# Nanobody mutations against DOPA 4,5-dioxygenase

A proline in a loop just beyond a helix lay at the centre of this site on DOPA 4,5-dioxygenase, with the nanobody's CDR1 and CDR2 gathered around it. All structures here were computed, and each reported effect reflects a model's rating of the predicted interface rather than a measurement.

Target sequence: MTPTPRIKGFHAHVYFDAASLDQARELCEEAARRFPLKMGRVHEKPVGPHPDWSCQLAFKPELFGEVIPWLALHRDGLTVLVHPITGSDLRDHRDYPMWMGAIRPLDLSCLEDGEIEYEL

Starting nanobody: EVQLVESGGGLVQPGGSLTLSCAASGSISSDDVMAWYRQAPGKKRELVAGINNRGAIFYMDSVKGRFTISRDNAKNSVYLQMNSLRAEDTAVYYCAAWIFDDDKDDYDYWGQGTLVTVSS

Predicted structure:
């Protein structure tokens, strides 16, 4: 059995397009008002591995059980990619993604492998 | 570089109160999350409370109703008011700042810690 990567935090990427931009911005802003997470920039173009427009929410593992159910109940059709932060961007997106809604094709070629710390 | 300096720890009897303070120096974004962690001997460091710049707050279950986190953005400071202290609250308390950098991995900054001892 492989060792368990240590999870340092989570990213949730809310995906959208021009038609759903206002909806996605409001969802992310409401999340940041409810939970002590960090809301990133609202990207009006694909960035990094993401095929759609997106906004990132970053939070510590202790908040997972509050944030994720809230997103599931309020995303209202928006796709959300959730992944842990382990130290390897490549593996976080390739091996450990969790999807709410439609699975979207990620561009992994722009992601780097990195060192993962493991549970003691 | 960000530096975090805690103060306010000490020895207190059960049922007593302490206020912990954390002053940050350097550049902390208004979007960053500030938090208090604690670590008792032989235990993992645990998140006690967190607060973002929008006033969203998290508390671990065992401190709800007894501890209050607050933030003064003008003074670049975060506080933990600890009331109704118990022996199990004995720990080194750490101030932390969770820094998000769009171009790089997220980083946590930690203070040196301040000891709180709850004993008769």
């Amino acid at each position: 059995m492989t060792p368990t990567p240590r999870i340092k935090g989570f990213h949730a990427h809310v995906y959208f397009d021009a038609a759903s931009l206002d909806q996605a911005r409001e969802l992310c802003e409401e999340a940041a008002r409810r939970f002590p997470l960090k809301m990133g920039r609202v990207h009006e173009k694909p960035v990094g591995p993401h095929p759609d427009w997106s906004c990132q929410l970053a939070f510590k593992p202790e908040l997972f059980g509050e944030v994720i159910p809230w997103l599931a109940l309020h995303r209202d059709g928006l796709t959300v990619l959730v992944h842990p932060i382990t130290g390897s961007d490549l593996r976080d997106h390739r091996d450990y993604p969790m999807w709410m809604g439609a699975i979207r094709p990620l561009d992994l070629s722009c992601l780097e492998d990195g060192e993962i710390e493991y549970e003691l | 570089e960000v530096q975090l300096v805690e103060s306010g720890g000490g020895l207190v009897q059960p049922g007593g109160s302490l206020t912990l303070s954390c002053a940050a120096s350097g550049s902390i974004s208004s979007d960053d999350v500030m938090a208090w962690y604690r670590q008792a001997p032989g235990k993992k460091r645990e998140l006690v409370a967190g607060i973002n710049n929008r006033g969203a707050i998290f508390y671990m279950d065992s401190v709800k109703g007894r501890f209050t986190i607050s933030r003064d953005n003008a003074k670049n400071s975060v506080y933990l008011q600890m009331n109704s202290l118990r022996a199990e609250d004995t720990a080194v308390y750490y101030c932390a700042a969770w820094i998000f950098d769009d171009d790089k991995d997220d980083y946590d900054y930690w203070g040196q810690g301040t000891l709180v001892t709850v004993s008769s």

Numbering runs sequentially along each chain and follows no antibody scheme. At the start, binder residues V33, N52, A56 and F58 surrounded that proline, target P36. CDR1 and CDR3 both met target K38, and CDR3 also reached target K60. Each mutant was made from and compared with the template, meaning the best design so far, which at first was the starting nanobody.

## A56D

A56D in CDR2 was predicted to diminish binding sharply. The alanine had nestled against target R33, R34, F35 and P36, where the helix ends. Aspartate touched only R33, and binder N52 lost its hydrogen bond to the backbone of target F35. Despite the nearby arginines, there was probably too little room for a carboxylate.

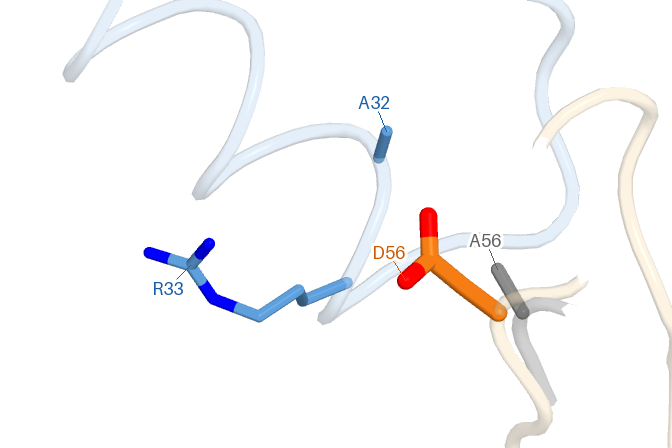
A56D near target A32 and R33, with the old binder laid onto the new pose, the old side chain gray, the new one orange and target residues blue. The close-ups each come from a single predicted structure, whose polar contacts are dashed; a bond that most other predictions lack is treated as absent in the text.

## D106E

With D106E in CDR3, predicted binding stayed about the same, and the template was kept. The aspartate had only grazed target H11 and I85, whereas the longer glutamate formed a hydrogen bond to H11. That bond may have done little more than repay the cost of displacing water.

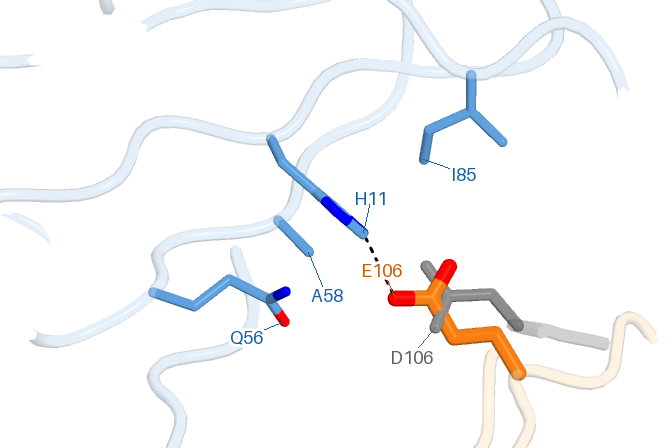
D106E with target H11, Q56, A58 and I85.

## N52Q

The CDR2 mutation N52Q was predicted to diminish binding greatly. Asparagine had hydrogen-bonded to the target backbone at A32, F35 and L37 while resting against P36. Glutamine kept only the P36 contact, and binder R54 came away from target A32. Both side chains carry an amide, so the extra methylene likely put that group out of register with the backbone.

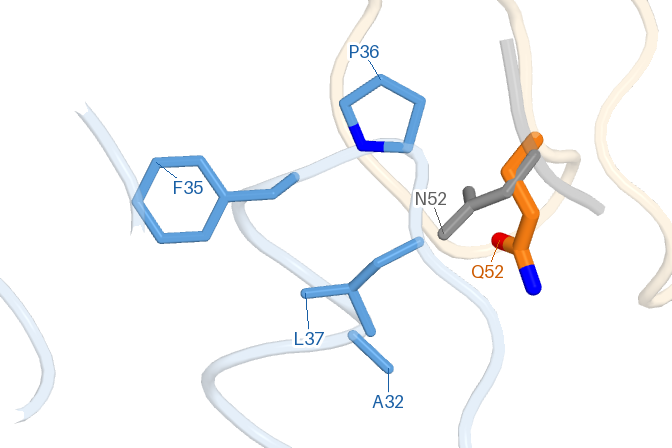
N52Q beside target A32, F35, P36 and L37.

## A56W

A56W strongly diminished predicted binding. Tryptophan lay against target P36 and L63, and the nanobody shifted its pose. New contacts appeared, including a hydrogen bond from binder Y37 to target E62, but binder N52 lost its bonds to target A32 and F35. The indole seems to have levered CDR2 off the end of the helix.

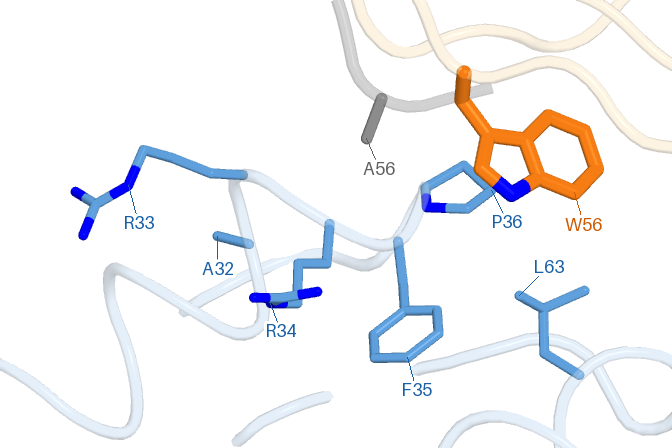
A56W with target residues A32 through P36, and L63.

## A56Y

Binding was predicted to be much diminished by A56Y. Tyrosine leaned on target A32 and R33, while binder N52 lost its hydrogen bonds to target A32 and F35 and its contact with P36. As with aspartate and tryptophan, a side chain larger than alanine apparently disturbed the neighbouring asparagine.

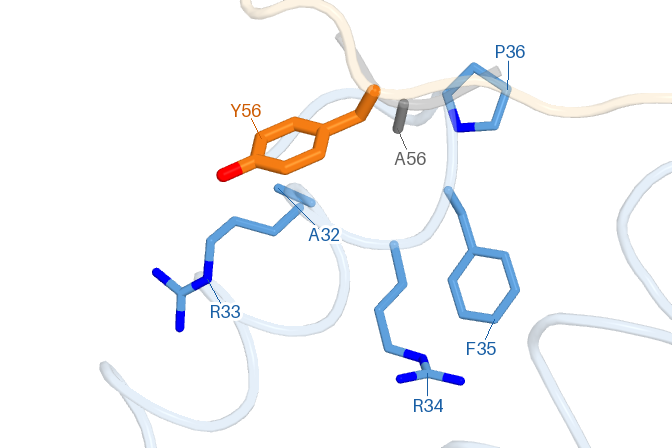
A56Y alongside target A32, R33, R34, F35 and P36.

## N52M

For N52M, the model predicted severely diminished binding. Methionine still touched target P36, but the hydrogen bonds to the target backbone were gone, as was the contact between binder R54 and target A32. A thioether cannot donate hydrogen bonds, and nonpolar contact alone appeared to be a poor substitute.

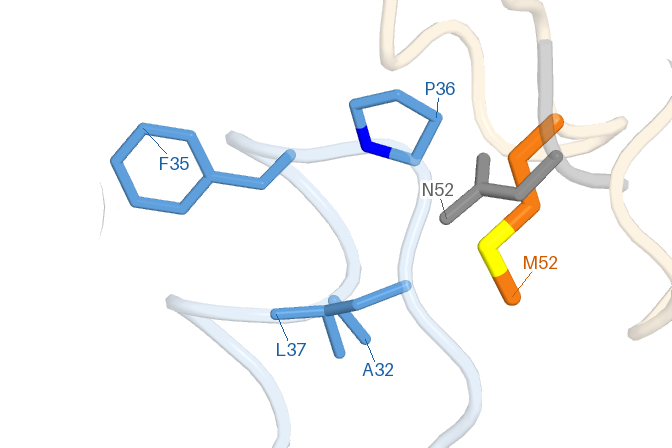
N52M near target A32, F35, P36 and L37.

## F100W

F100W in CDR3 left predicted binding essentially unchanged and was not carried forward. Phenylalanine had rested on target K38, with a backbone hydrogen bond to the same residue. Tryptophan lacked that bond but reached target A58 as well as K38, so the loss and gain may have cancelled.

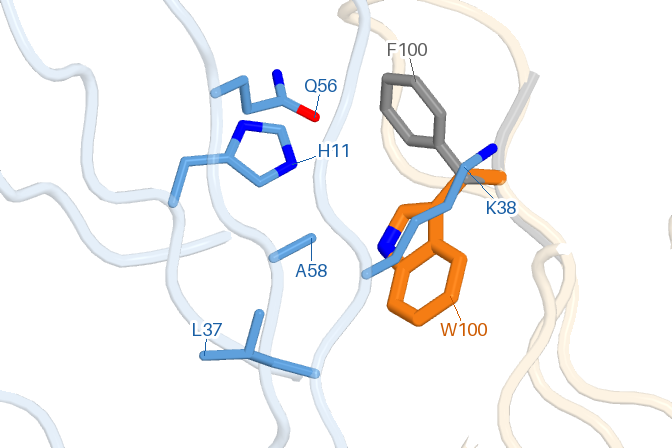
F100W among target H11, L37, K38, Q56 and A58.

## N52L

N52L was expected to diminish binding by a wide margin. The model could not place this mutant reliably, so its contacts were uncertain. Leucine is close to asparagine in size but lacks the amide that had bonded to target A32, F35 and L37. Together with the glutamine and methionine mutants, this suggested that the position needed both the length and the polarity of asparagine.

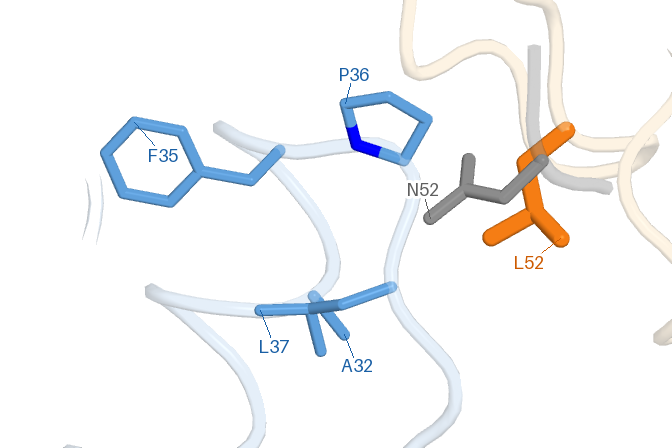
N52L shown with target A32, F35, P36 and L37.

## V33W

In CDR1, V33W was predicted to diminish binding heavily. Valine had fitted against target P36 and L37, and no dependable pose emerged with tryptophan. Crowding against the target loop was a plausible cause, though there were no trustworthy contacts to confirm it.

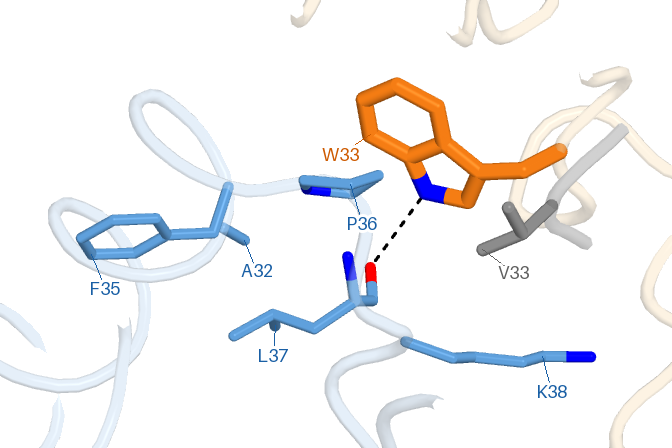
V33W with target A32, F35, P36, L37 and K38.

## W98R

Predicted binding diminished steeply with W98R in CDR3. The tryptophan had lain along target K60, whereas the arginine mutant could not be positioned with confidence. Bringing a positive charge next to that lysine may have caused repulsion, an inference from chemistry alone.

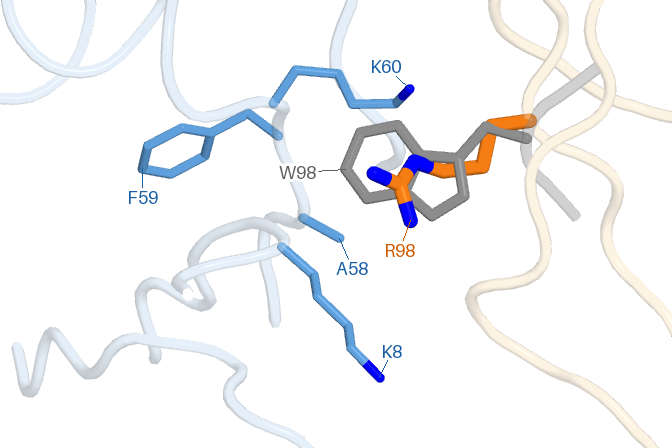
W98R near target K8, A58, F59 and K60.

## D108I

The CDR3 mutation D108I was predicted to diminish binding, so the starting nanobody remained the template. Aspartate had formed a salt bridge with target K60, which isoleucine only brushed. Leaving the lysine without its charged partner was the likely cost.

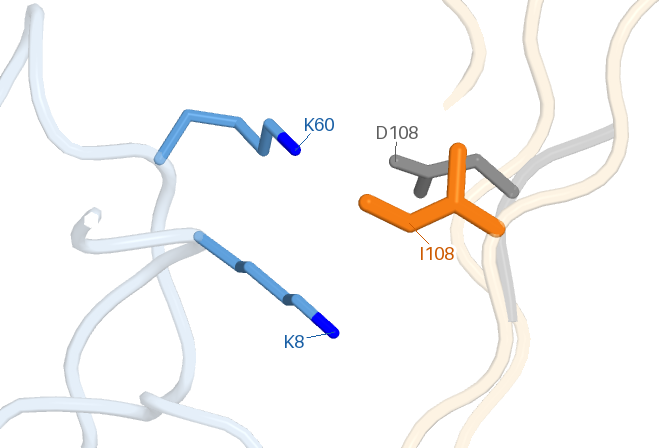
D108I beside target K8 and K60.

## D102E

D102E in CDR3 was predicted to boost binding, and this mutant became the template. Aspartate had scarcely reached target R41. Glutamate settled against target G40 and R41 and formed hydrogen bonds to the R41 backbone and to H43. Next to it, binder D103 gained a salt bridge with target R41. The added methylene presumably carried the same charge far enough to engage this loop.

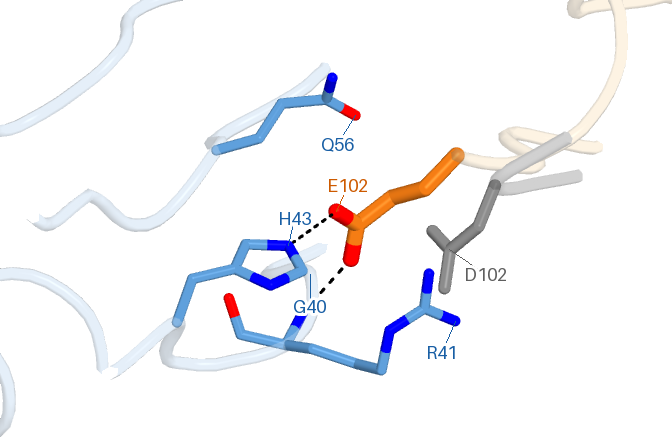
D102E with target G40, R41, H43 and Q56.

## A56G

Adding A56G boosted predicted binding further, making D102E+A56G the template. In place of alanine's packing against target R33 through P36, glycine made backbone-to-backbone hydrogen bonds with target A32 and R33. A close approach between the positive charges of binder R54 and target R33 also disappeared. Removing the methyl group probably let CDR2 settle closer to the helix end, consistent with the poor showing of every larger residue tried here.

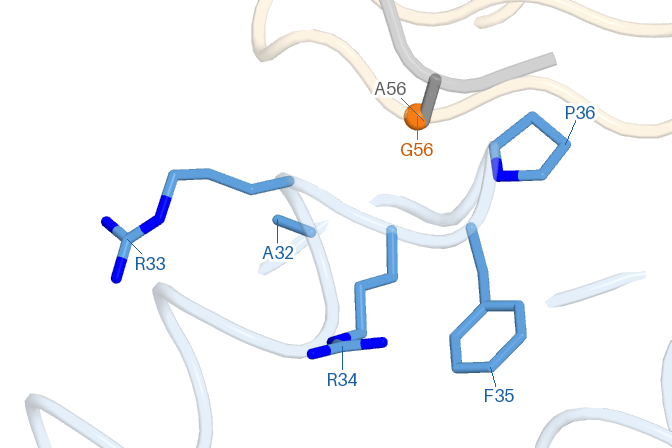
A56G next to target A32, R33, R34, F35 and P36.

## D106F

D106F made little difference to predicted binding and was not kept. Where aspartate had just skimmed target H11, phenylalanine contacted target K8, G9, H11, A58 and I85, and binder D105 gained a salt bridge with K8. However, binder E102 lost its packing against target G40 and R41, and binder D103 lost its salt bridge. CDR3 seemed to trade one patch of the target for another.

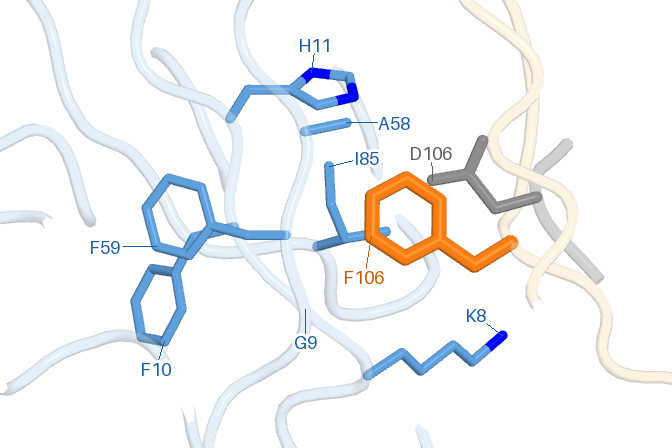
D106F among target K8, G9, H11, A58 and I85.

## D108W

The model predicted that D108W would diminish binding. Tryptophan lay against target K60 but could not replace the salt bridge. Nearby, binder W98 gained contacts with target A58 and F59, while binder F100 lost target F59 and K60, and binder D105 came close to the like-charged target D89. As with isoleucine, nonpolar contact appeared to be worth less here than a negative charge.

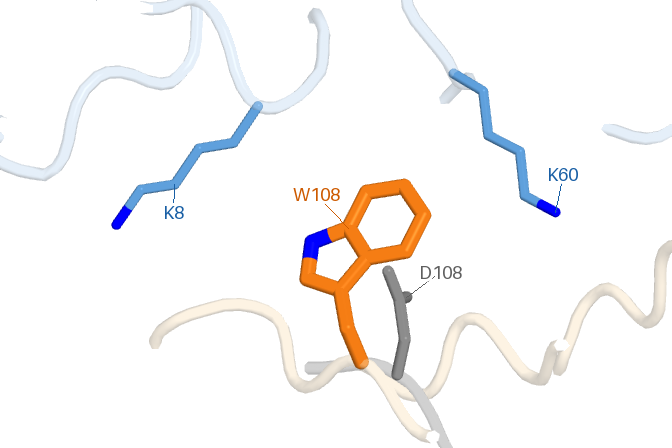
D108W with target K8 and K60.

## W98Q

Predicted binding held roughly steady with W98Q, and the template stayed as it was. Glutamine rested against target K60 just as tryptophan had. The aromatic ring therefore seemed dispensable, which pointed to charge as the trouble with arginine, although that mutant had been made from an earlier template.

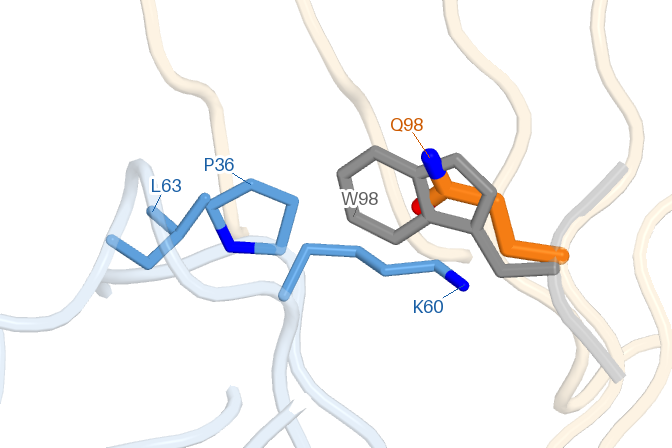
W98Q near target P36, K60 and L63.

## D106N

D106N was predicted to have no appreciable effect on binding and was not adopted. A faint contact with target H11 gave way to a faint one with target I85. Acidic, amide and aromatic side chains all fared alike here, suggesting a tolerant position.

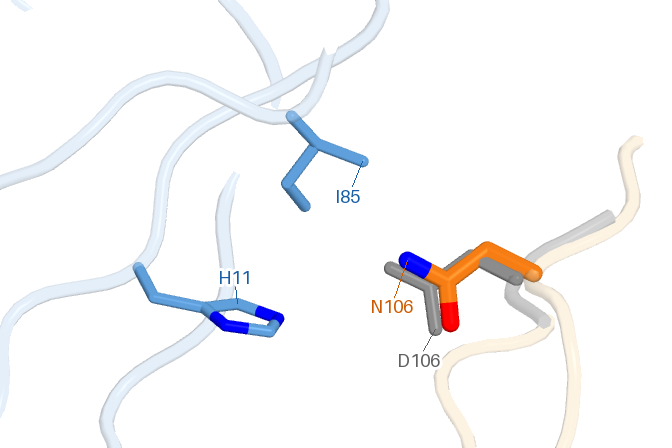
D106N beside target H11 and I85.

## A56G+D102E

The best design overall was A56G+D102E. It had a confidently modelled interface, and its mutations together were predicted to boost binding greatly over the starting nanobody.

Final sequence: EVQLVESGGGLVQPGGSLTLSCAASGSISSDDVMAWYRQAPGKKRELVAGINNRGGIFYMDSVKGRFTISRDNAKNSVYLQMNSLRAEDTAVYYCAAWIFDEDKDDYDYWGQGTLVTVSS

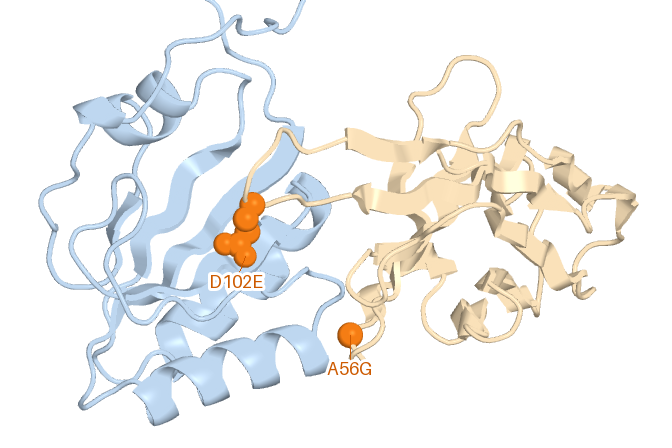
The whole final complex, with the target pale blue, the binder pale orange and the A56G+D102E changes as orange spheres.

Around target P36, the predictions favored a close fit to the backbone. That meant asparagine at binder position 52 to bond with target A32, F35 and L37, glycine at binder 56 to meet the helix end, and a compact valine at binder 33. Binder F58, which was never varied, covered target P36, L63 and E66.

In CDR3, they favored glutamate at 102 to reach target R41 and H43, and aspartate at 108 to pair with target K60. Either aromatic residue tried at binder 100 served against target K38, binder 98 accepted tryptophan or glutamine, and binder 106 was permissive. The binder changes they argued against were replacing N52, adding bulk at 33 or 56, placing arginine at 98, and exchanging the charge at 108 for a hydrophobic side chain.